Side chains at the interface of a minibinder and a PIN domain

The target is a PIN domain-containing protein from Cyanophyceae: MNLKKIILDTNILISAILNPDGTARKTLEKAYGQFTIVQSEETYQELKTRIYKPKFDKYISNAEREDFLTAMQNNSLFIQTISKISDCRDMEDNKFLELAKDAQAICLITGDKDLLTLKSLNQYQNLIITAREFMELY

The starting binder is a miniprotein of 66 residues: MDASVVIFMLRHFLRHGRLSDFVRLIIREMTAELGIPAEGKDPREAAREILRALRRRGYKVKYIPQ

Modelled complex:
Amino acid sequence: MNLKKIILDTNILISAILNPDGTARKTLEKAYGQFTIVQSEETYQELKTRIYKPKFDKYISNAEREDFLTAMQNNSLFIQTISKISDCRDMEDNKFLELAKDAQAICLITGDKDLLTLKSLNQYQNLIITAREFMELY
Amino acid sequence: MDASVVIFMLRHFLRHGRLSDFVRLIIREMTAELGIPAEGKDPREAAREILRALRRRGYKVKYIPQ
Repeated sequence: MNLKKIILDTNILISAILNPDGTARKTLEKAYGQFTIVQSEETYQELKTRIYKPKFDKYISNAEREDFLTAMQNNSLFIQTISKISDCRDMEDNKFLELAKDAQAICLITGDKDLLTLKSLNQYQNLIITAREFMELY
Repeated sequence: MDASVVIFMLRHFLRHGRLSDFVRLIIREMTAELGIPAEGKDPREAAREILRALRRRGYKVKYIPQ
């Protein structure tokens, strides 16, 4: 039995750690309980790089970073992406669109304005959603 | 859900104090699975007992020293 596949973007994941009472954290907890989180090597490496930026040092210990990265590594379905997508203005965000396509994810959860602006296109309207929309819809 | 999610969630709960419904669920299911008496127990002590029991059974979170 396969749970539906979802993507949480890097900032949603980091916000979930930073804000234990926030909507991003509720989204992550729901994802662990009821969905399959998908990753690519590229999205996992972005998370790893970004969570270790020094600006988080006063909020997230190295032990917490490693606990979270291990949880993500062990509890995500890793998809090798083959699609090439250039629809997003921020070139660094296209990896999430490629993952969504190749994994057949039901949604990409993000607060990123460059990704969210793509919702004007029919193919992205219901794919790209905020954490608040995810909690309302699912 | 693998032991690494349990370990992350309970360690984060112990450090930051947020007792979500999901953390309550983890505590309930893990105490039942591990045979830890749970009725009336402080959630923080239950979380500590779960983590000790997982450690004794060899469940590990991969740790890369910094």

The site is mostly helical. One side holds the target's I17, R25, L28, E29 and Y32, with P20 and D21 in a nearby loop, and the other runs from E64 through D67 and F68 to N75. The binder lays its first helix across this surface, with further contacts from the adjoining loops and its second helix. All structures and binding changes here come from computation, and none has been checked by experiment.

We begin with V5→E. This valine, in the binder's first helix, rests against the target's Y32 and N75. Predicted binding is far weaker than for the starting design, and no reliable pose emerges. A carboxylate probably pays heavily for shedding water in a spot that held a nonpolar group.

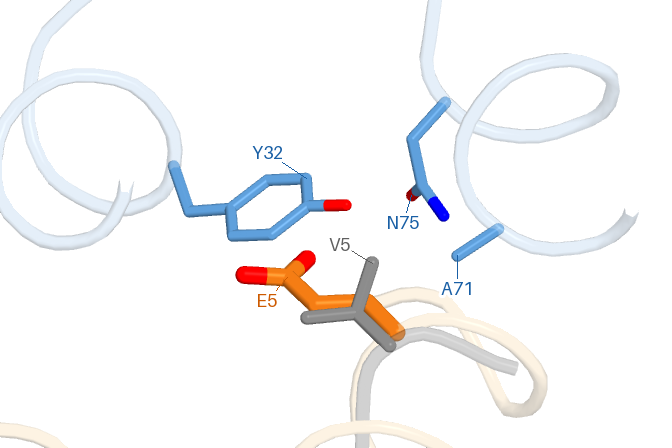
V5→E near the target's Y32, A71 and N75, with the old side chain gray, the new one orange and target residues blue. Each close-up shows one of several predicted models, with close polar atoms joined by dashes; the discussion ignores those that don't recur across predictions.

The next design makes R18→D in the loop after that helix. The arginine lies against the target's P20 and D21, hydrogen bonding to the backbone of the first and forming a salt bridge with the second. Predicted affinity is about the same. The aspartate keeps touching P20 and pairs with the target's R25 instead, so one salt bridge may be replacing another. We keep the starting design.

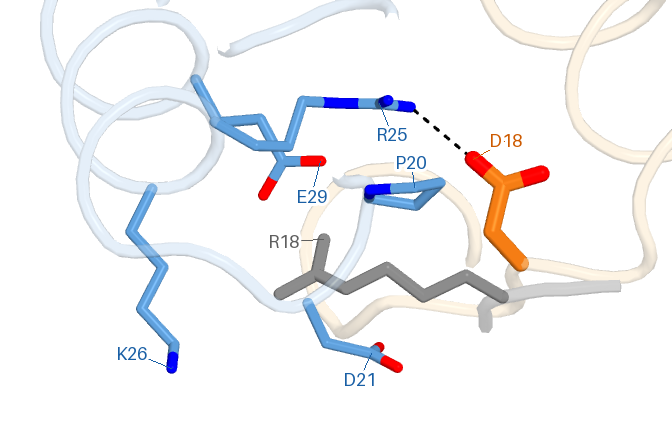
R18→D with the target's P20, D21 and R25.

Now take F8→L + R18→K. The binder's F8, midway along the first helix, sits against the target's D67 and F68, while R18 pairs with the target's D21. Predicted binding hardly moves, and neither swap is kept. Leucine holds both of the ring's contacts and adds the target's A71, and lysine preserves the salt bridge. Each seems a fair chemical substitute here.

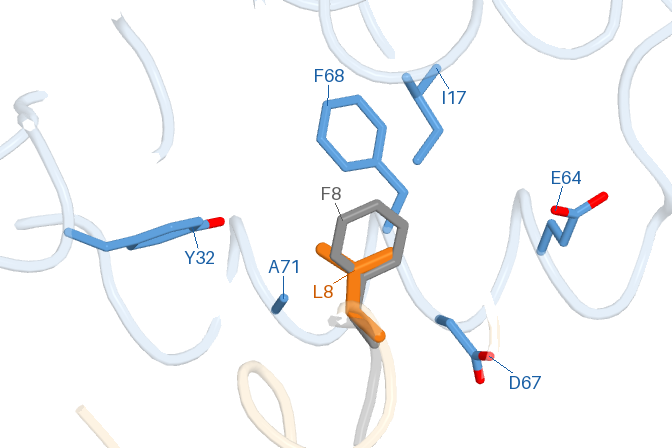
F8→L among the target's D67, F68 and A71.

In F8→W + R15→K, the same phenylalanine changes along with a first-helix arginine that forms a salt bridge to the target's E64. There is little difference in predicted affinity, so the start stays in place. Tryptophan extends to the target's L28, lysine still pairs with E64, and the binder's M9 shifts from the target's Y32 toward R25 and E29. The site appears to have room for a larger ring, without an evident gain.

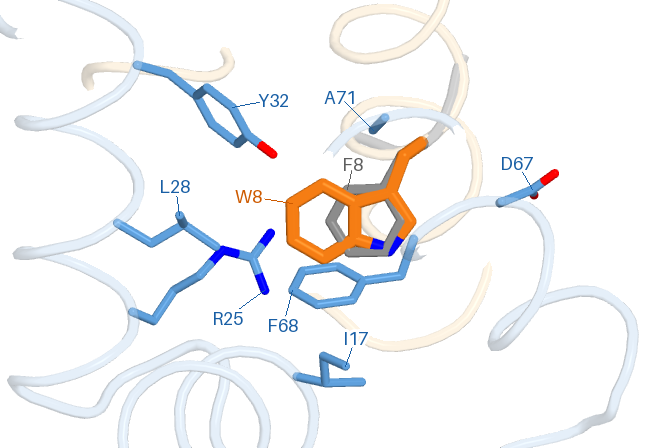
F8→W with the target's L28, D67 and F68.

R15→H + F22→L alters the partner of the target's E64 and a ring in the binder's second helix that leans on the target's E29 and Y32. Predicted binding is much weaker. Histidine, shorter and mostly uncharged, only grazes E64, while leucine meets the same neighbors as the ring did. The lost salt bridge, the smaller packing surface or both could be responsible.

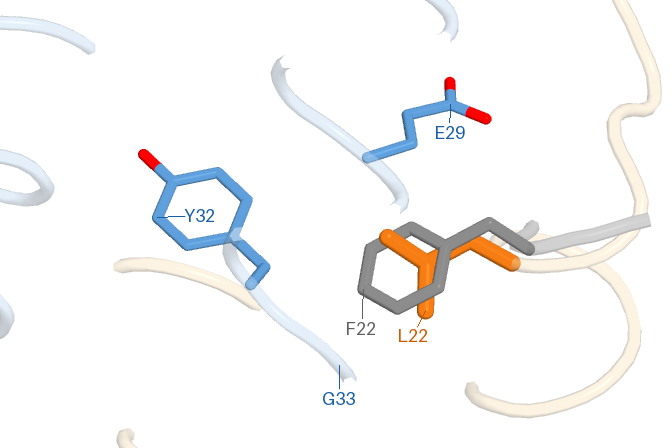
F22→L beside the target's E29 and Y32.

Next comes H12→Q, in the first helix. The histidine touches the target's P20 and hydrogen bonds to R25 and the backbone of I17. Predicted affinity is higher, and this becomes the best design so far. Glutamine keeps the bond to R25 and makes one to the target's E64. Its flexible amide can both accept and donate hydrogen bonds, which plausibly suits a place between a positive and a negative side chain.

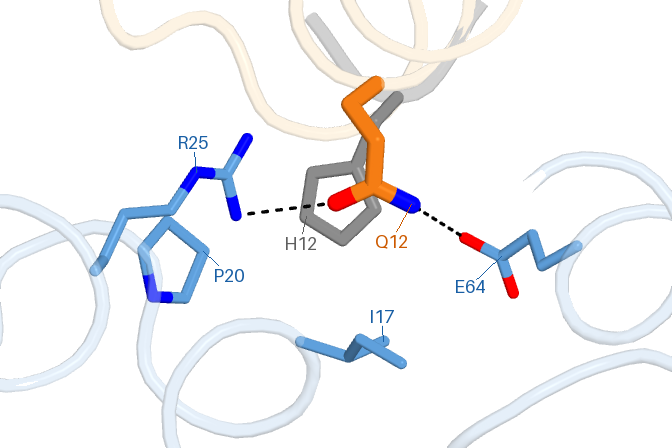
H12→Q amid the target's I17, P20, R25 and E64.

With Q12 in place, V5→I enlarges the binder residue that meets the target's Y32 and N75. Predicted binding is essentially unchanged, and the swap is set aside. Isoleucine has the same partners, and the binder's D2 and S4 pick up contacts with N75. Either branched nonpolar side chain seems to fit.

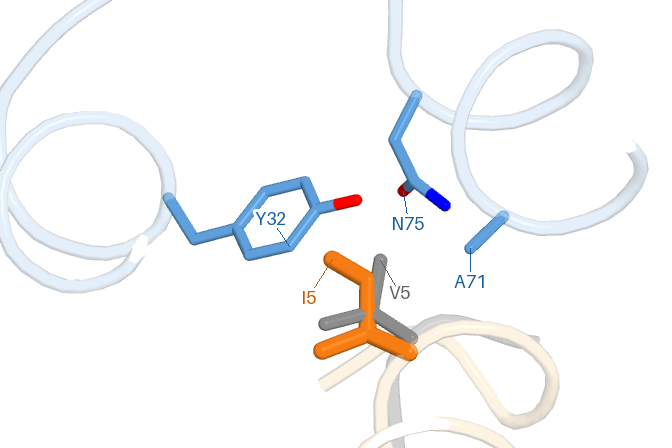
V5→I near the target's Y32, A71 and N75.

F8→V returns to the ring lying on the target's D67 and F68. Compared with the best design so far, predicted affinity is much lower. Valine still touches both, but the binder's M9 loses the target's E29, and its H16 loses a hydrogen bond to E64. Valine probably fills too little of the space, and it favors a helix less than leucine does.

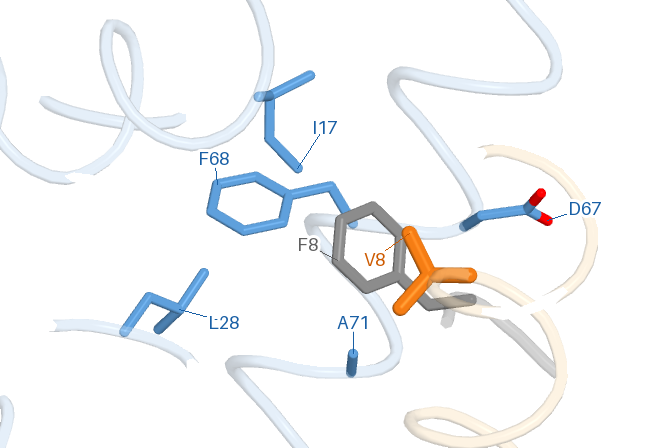
F8→V with the target's D67, F68 and A71.

The following design, F8→L + F22→M, replaces both that ring and the one against the target's E29 and Y32. It gives far weaker predicted binding. Leucine again reaches D67, F68 and A71, and methionine keeps the old partners, so the contacts do not explain the drop. Because L8 was tolerated earlier, suspicion falls on losing the ring at 22, although the other residues differed then.

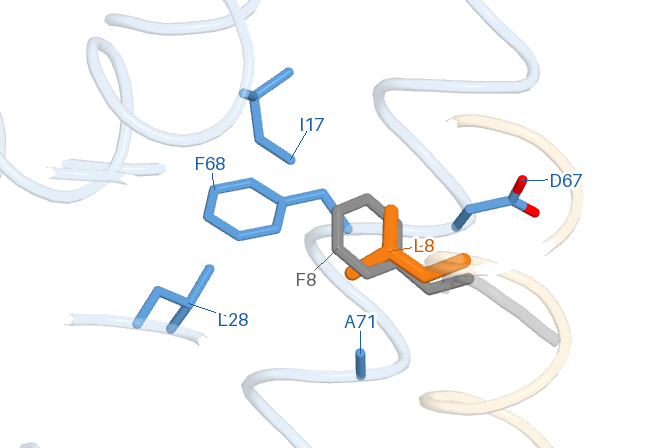
F8→L against the target's D67, F68 and A71.

I7→L changes a first-helix residue that only brushes the target's D67. Predicted affinity is lower. Leucine makes no lasting contact with the target, and so small a loss hardly accounts for the result. The shape of this side chain may matter to the binder's own packing.

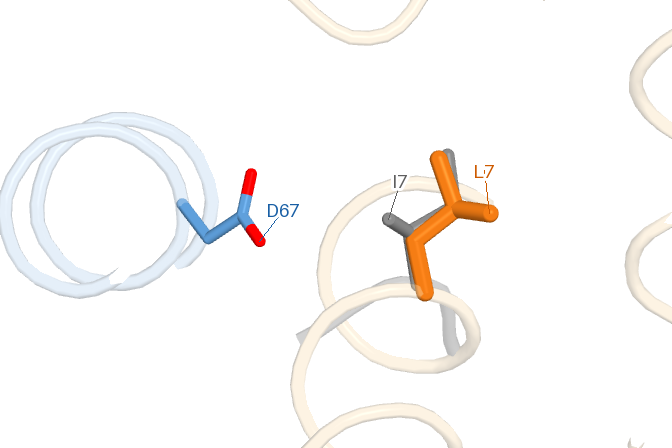
I7→L near the target's D67.

F8→R + F22→L again changes the ring on the target's D67 and F68 and the ring on its E29 and Y32. Predicted binding is far weaker, with no dependable placement of the binder. Despite the acidic D67 nearby, arginine would bring a charge into a largely nonpolar space. L22 also appeared in an earlier design that fared badly, so the blame cannot be divided.

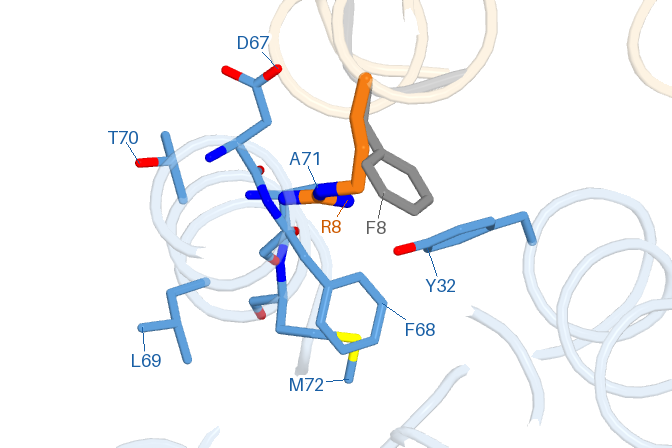
F8→R, laid onto the earlier design's pose, with the target's D67, F68 and A71.

In the binder's loop, S20→N replaces a serine that hydrogen bonds to the target's E29. The design has lower predicted affinity. Asparagine makes that bond too, leaving no clear explanation in the contacts. Perhaps the small serine sits more easily in this loop.

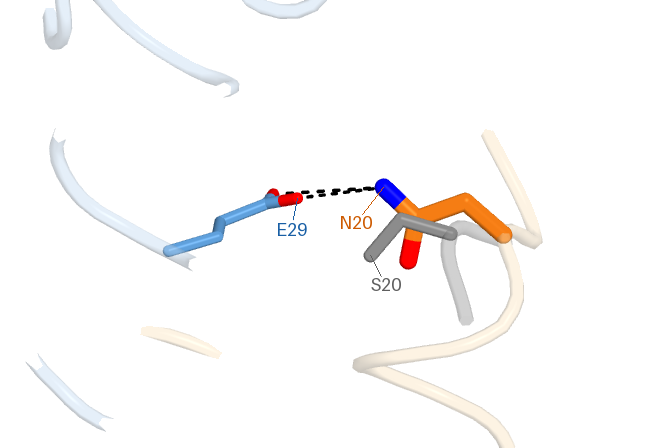
S20→N beside the target's E29.

V5→I + M9→F changes neighboring turns of the first helix. The valine meets the target's Y32 and N75, and the methionine now rests on its E29. Predicted binding is stronger, making this the best design so far. Isoleucine keeps the valine's partners, while phenylalanine spreads across the target's R25, L28, E29 and Y32. Since V5→I alone made little difference, the ring probably supplies the gain, covering leucine, tyrosine and the nonpolar stems of the charged residues.

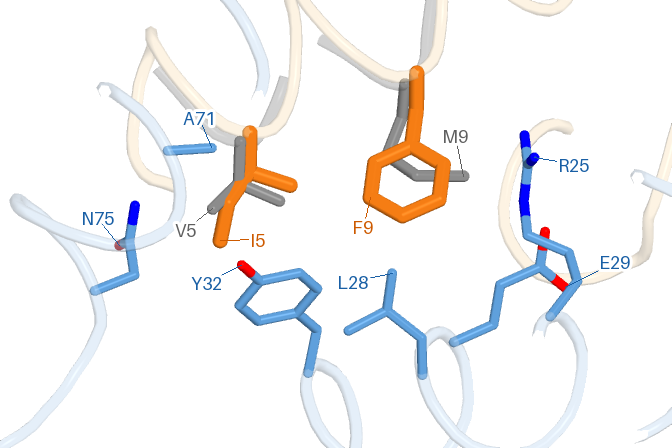
M9→F and V5→I with the target's R25, L28, E29, Y32 and N75.

On that background we have R18→F + I26→V. The arginine lies on the target's P20 and pairs with its D21, whereas I26, in the second helix, has no regular contact with the target. Predicted affinity rises, and both swaps join the best design so far. Phenylalanine packs against P20 and D21 without a salt bridge, the binder's H16 loses its bond to the target's E64, and V26 stays out of the interface. Aromatic rings often stack well on proline, which could explain the gain, but neither swap was tried alone.

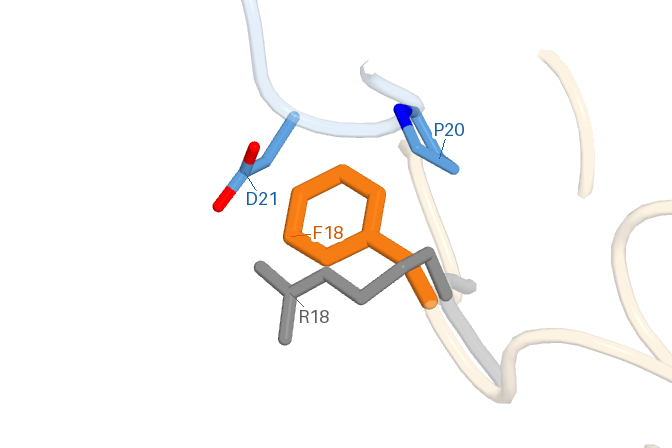
R18→F with the target's P20 and D21.

F9→P + S20→M replaces the ring spanning the target's R25, L28, E29 and Y32, together with the serine bonded to E29. Predicted binding is much weaker, and the model settles on no trustworthy pose. Proline lacks a backbone amide hydrogen and probably disrupts the first helix, while methionine cannot supply the serine's hydroxyl. Either could contribute.

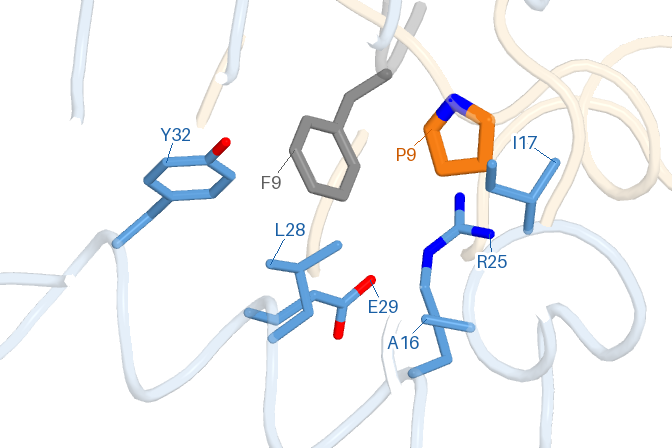
F9→P, laid onto the earlier design's pose, with the target's R25, L28, E29 and Y32.

F9→L changes only the ring over that patch of the target. Here predicted affinity falls. Leucine makes just glancing contact with R25 and E29 and no longer packs against L28 or Y32. New hydrogen bonds from the binder's Q12 and H16 do not appear to compensate. As with methionine, being nonpolar seems insufficient without the ring's breadth.

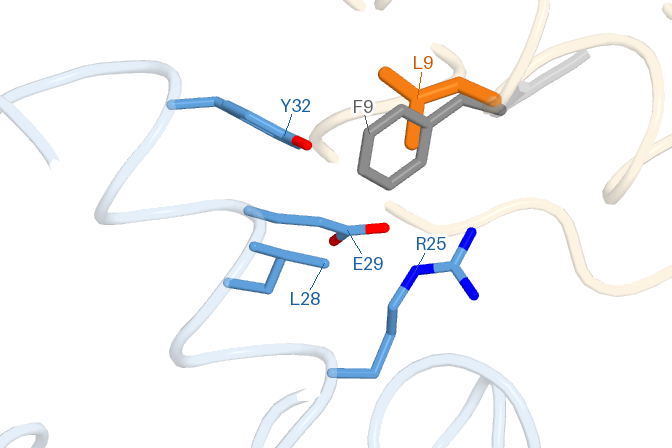
F9→L with the target's R25, L28, E29 and Y32.

Consider D2→K + Q12→T. The aspartate, just ahead of the binder's first helix, hydrogen bonds to the target's N75, and the glutamine links its R25 and E64. The result is weaker predicted binding. Lysine bonds to the backbone of the target's N74, while the binder's S4 loses its bond to that residue. Threonine holds R25 but not E64, probably because it is too short. Changes at either end could account for the loss.

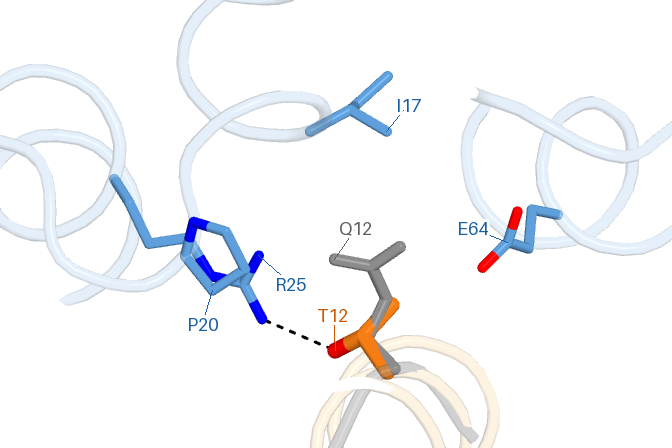
Q12→T among the target's I17, P20, R25 and E64.

F8→Y + S20→T adds a hydroxyl to the ring on the target's D67 and F68, and a methyl to the serine bonded to its E29. Predicted affinity is lower. Both new residues retain those contacts, but the binder's Q12 loses its bond to the target's E64, and H16 trades packing on the target's P20 for a bond to E64. The added bulk at either position may nudge the helix out of its preferred seat.

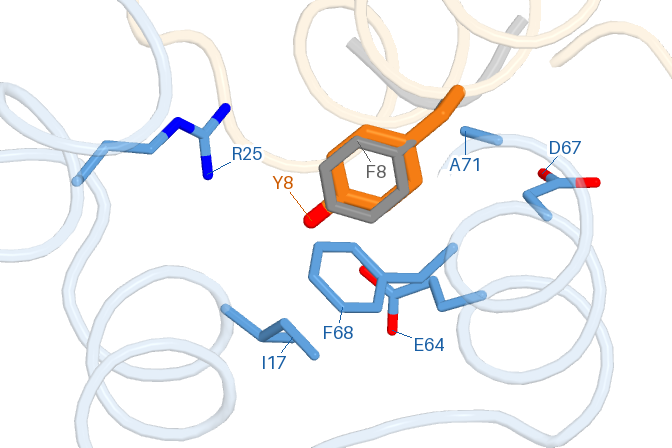
F8→Y with the target's E64, D67 and F68.

The best design overall carries V5→I + M9→F + H12→Q + R18→F + I26→V. Its modelled interface is confident, and its predicted binding is far stronger than that of the start.

Its sequence is: MDASIVIFFLRQFLRHGFLSDFVRLVIREMTAELGIPAEGKDPREAAREILRALRRRGYKVKYIPQ

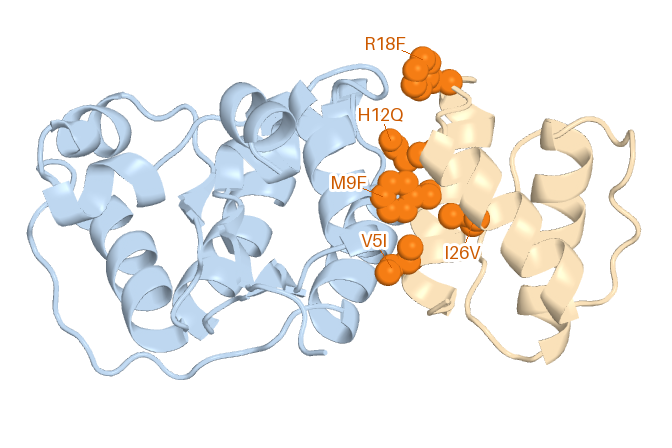
The final complex, with the target pale blue, the binder pale orange and the side chains that differ from the start as orange spheres.

For this target, the predictions favor a first helix with a substantial nonpolar face. Binder position 9 does best with phenylalanine across the target's R25, L28, E29 and Y32. Position 8 needs a large hydrophobic side chain against D67 and F68, with phenylalanine retained and leucine or tryptophan tolerated in some combinations. Position 5 accepts valine or isoleucine beside Y32. Outside that helix, phenylalanine at 22 is worth keeping, and phenylalanine at 18, over the target's P20, is favored at least in company with V26.

Around this face, the predictions favor polar groups with the right reach: glutamine at binder position 12 between the target's R25 and E64, arginine or lysine at 15 for E64, and serine at 20 for E29. The binder's D2, S4 and R11 keep their bonds to the target's N75, N74 and D67, though none was changed alone. The computed results argue against charge at binder positions 5 or 8, valine at 8, leucine at 7 or 9, proline within the first helix, and larger residues at 20.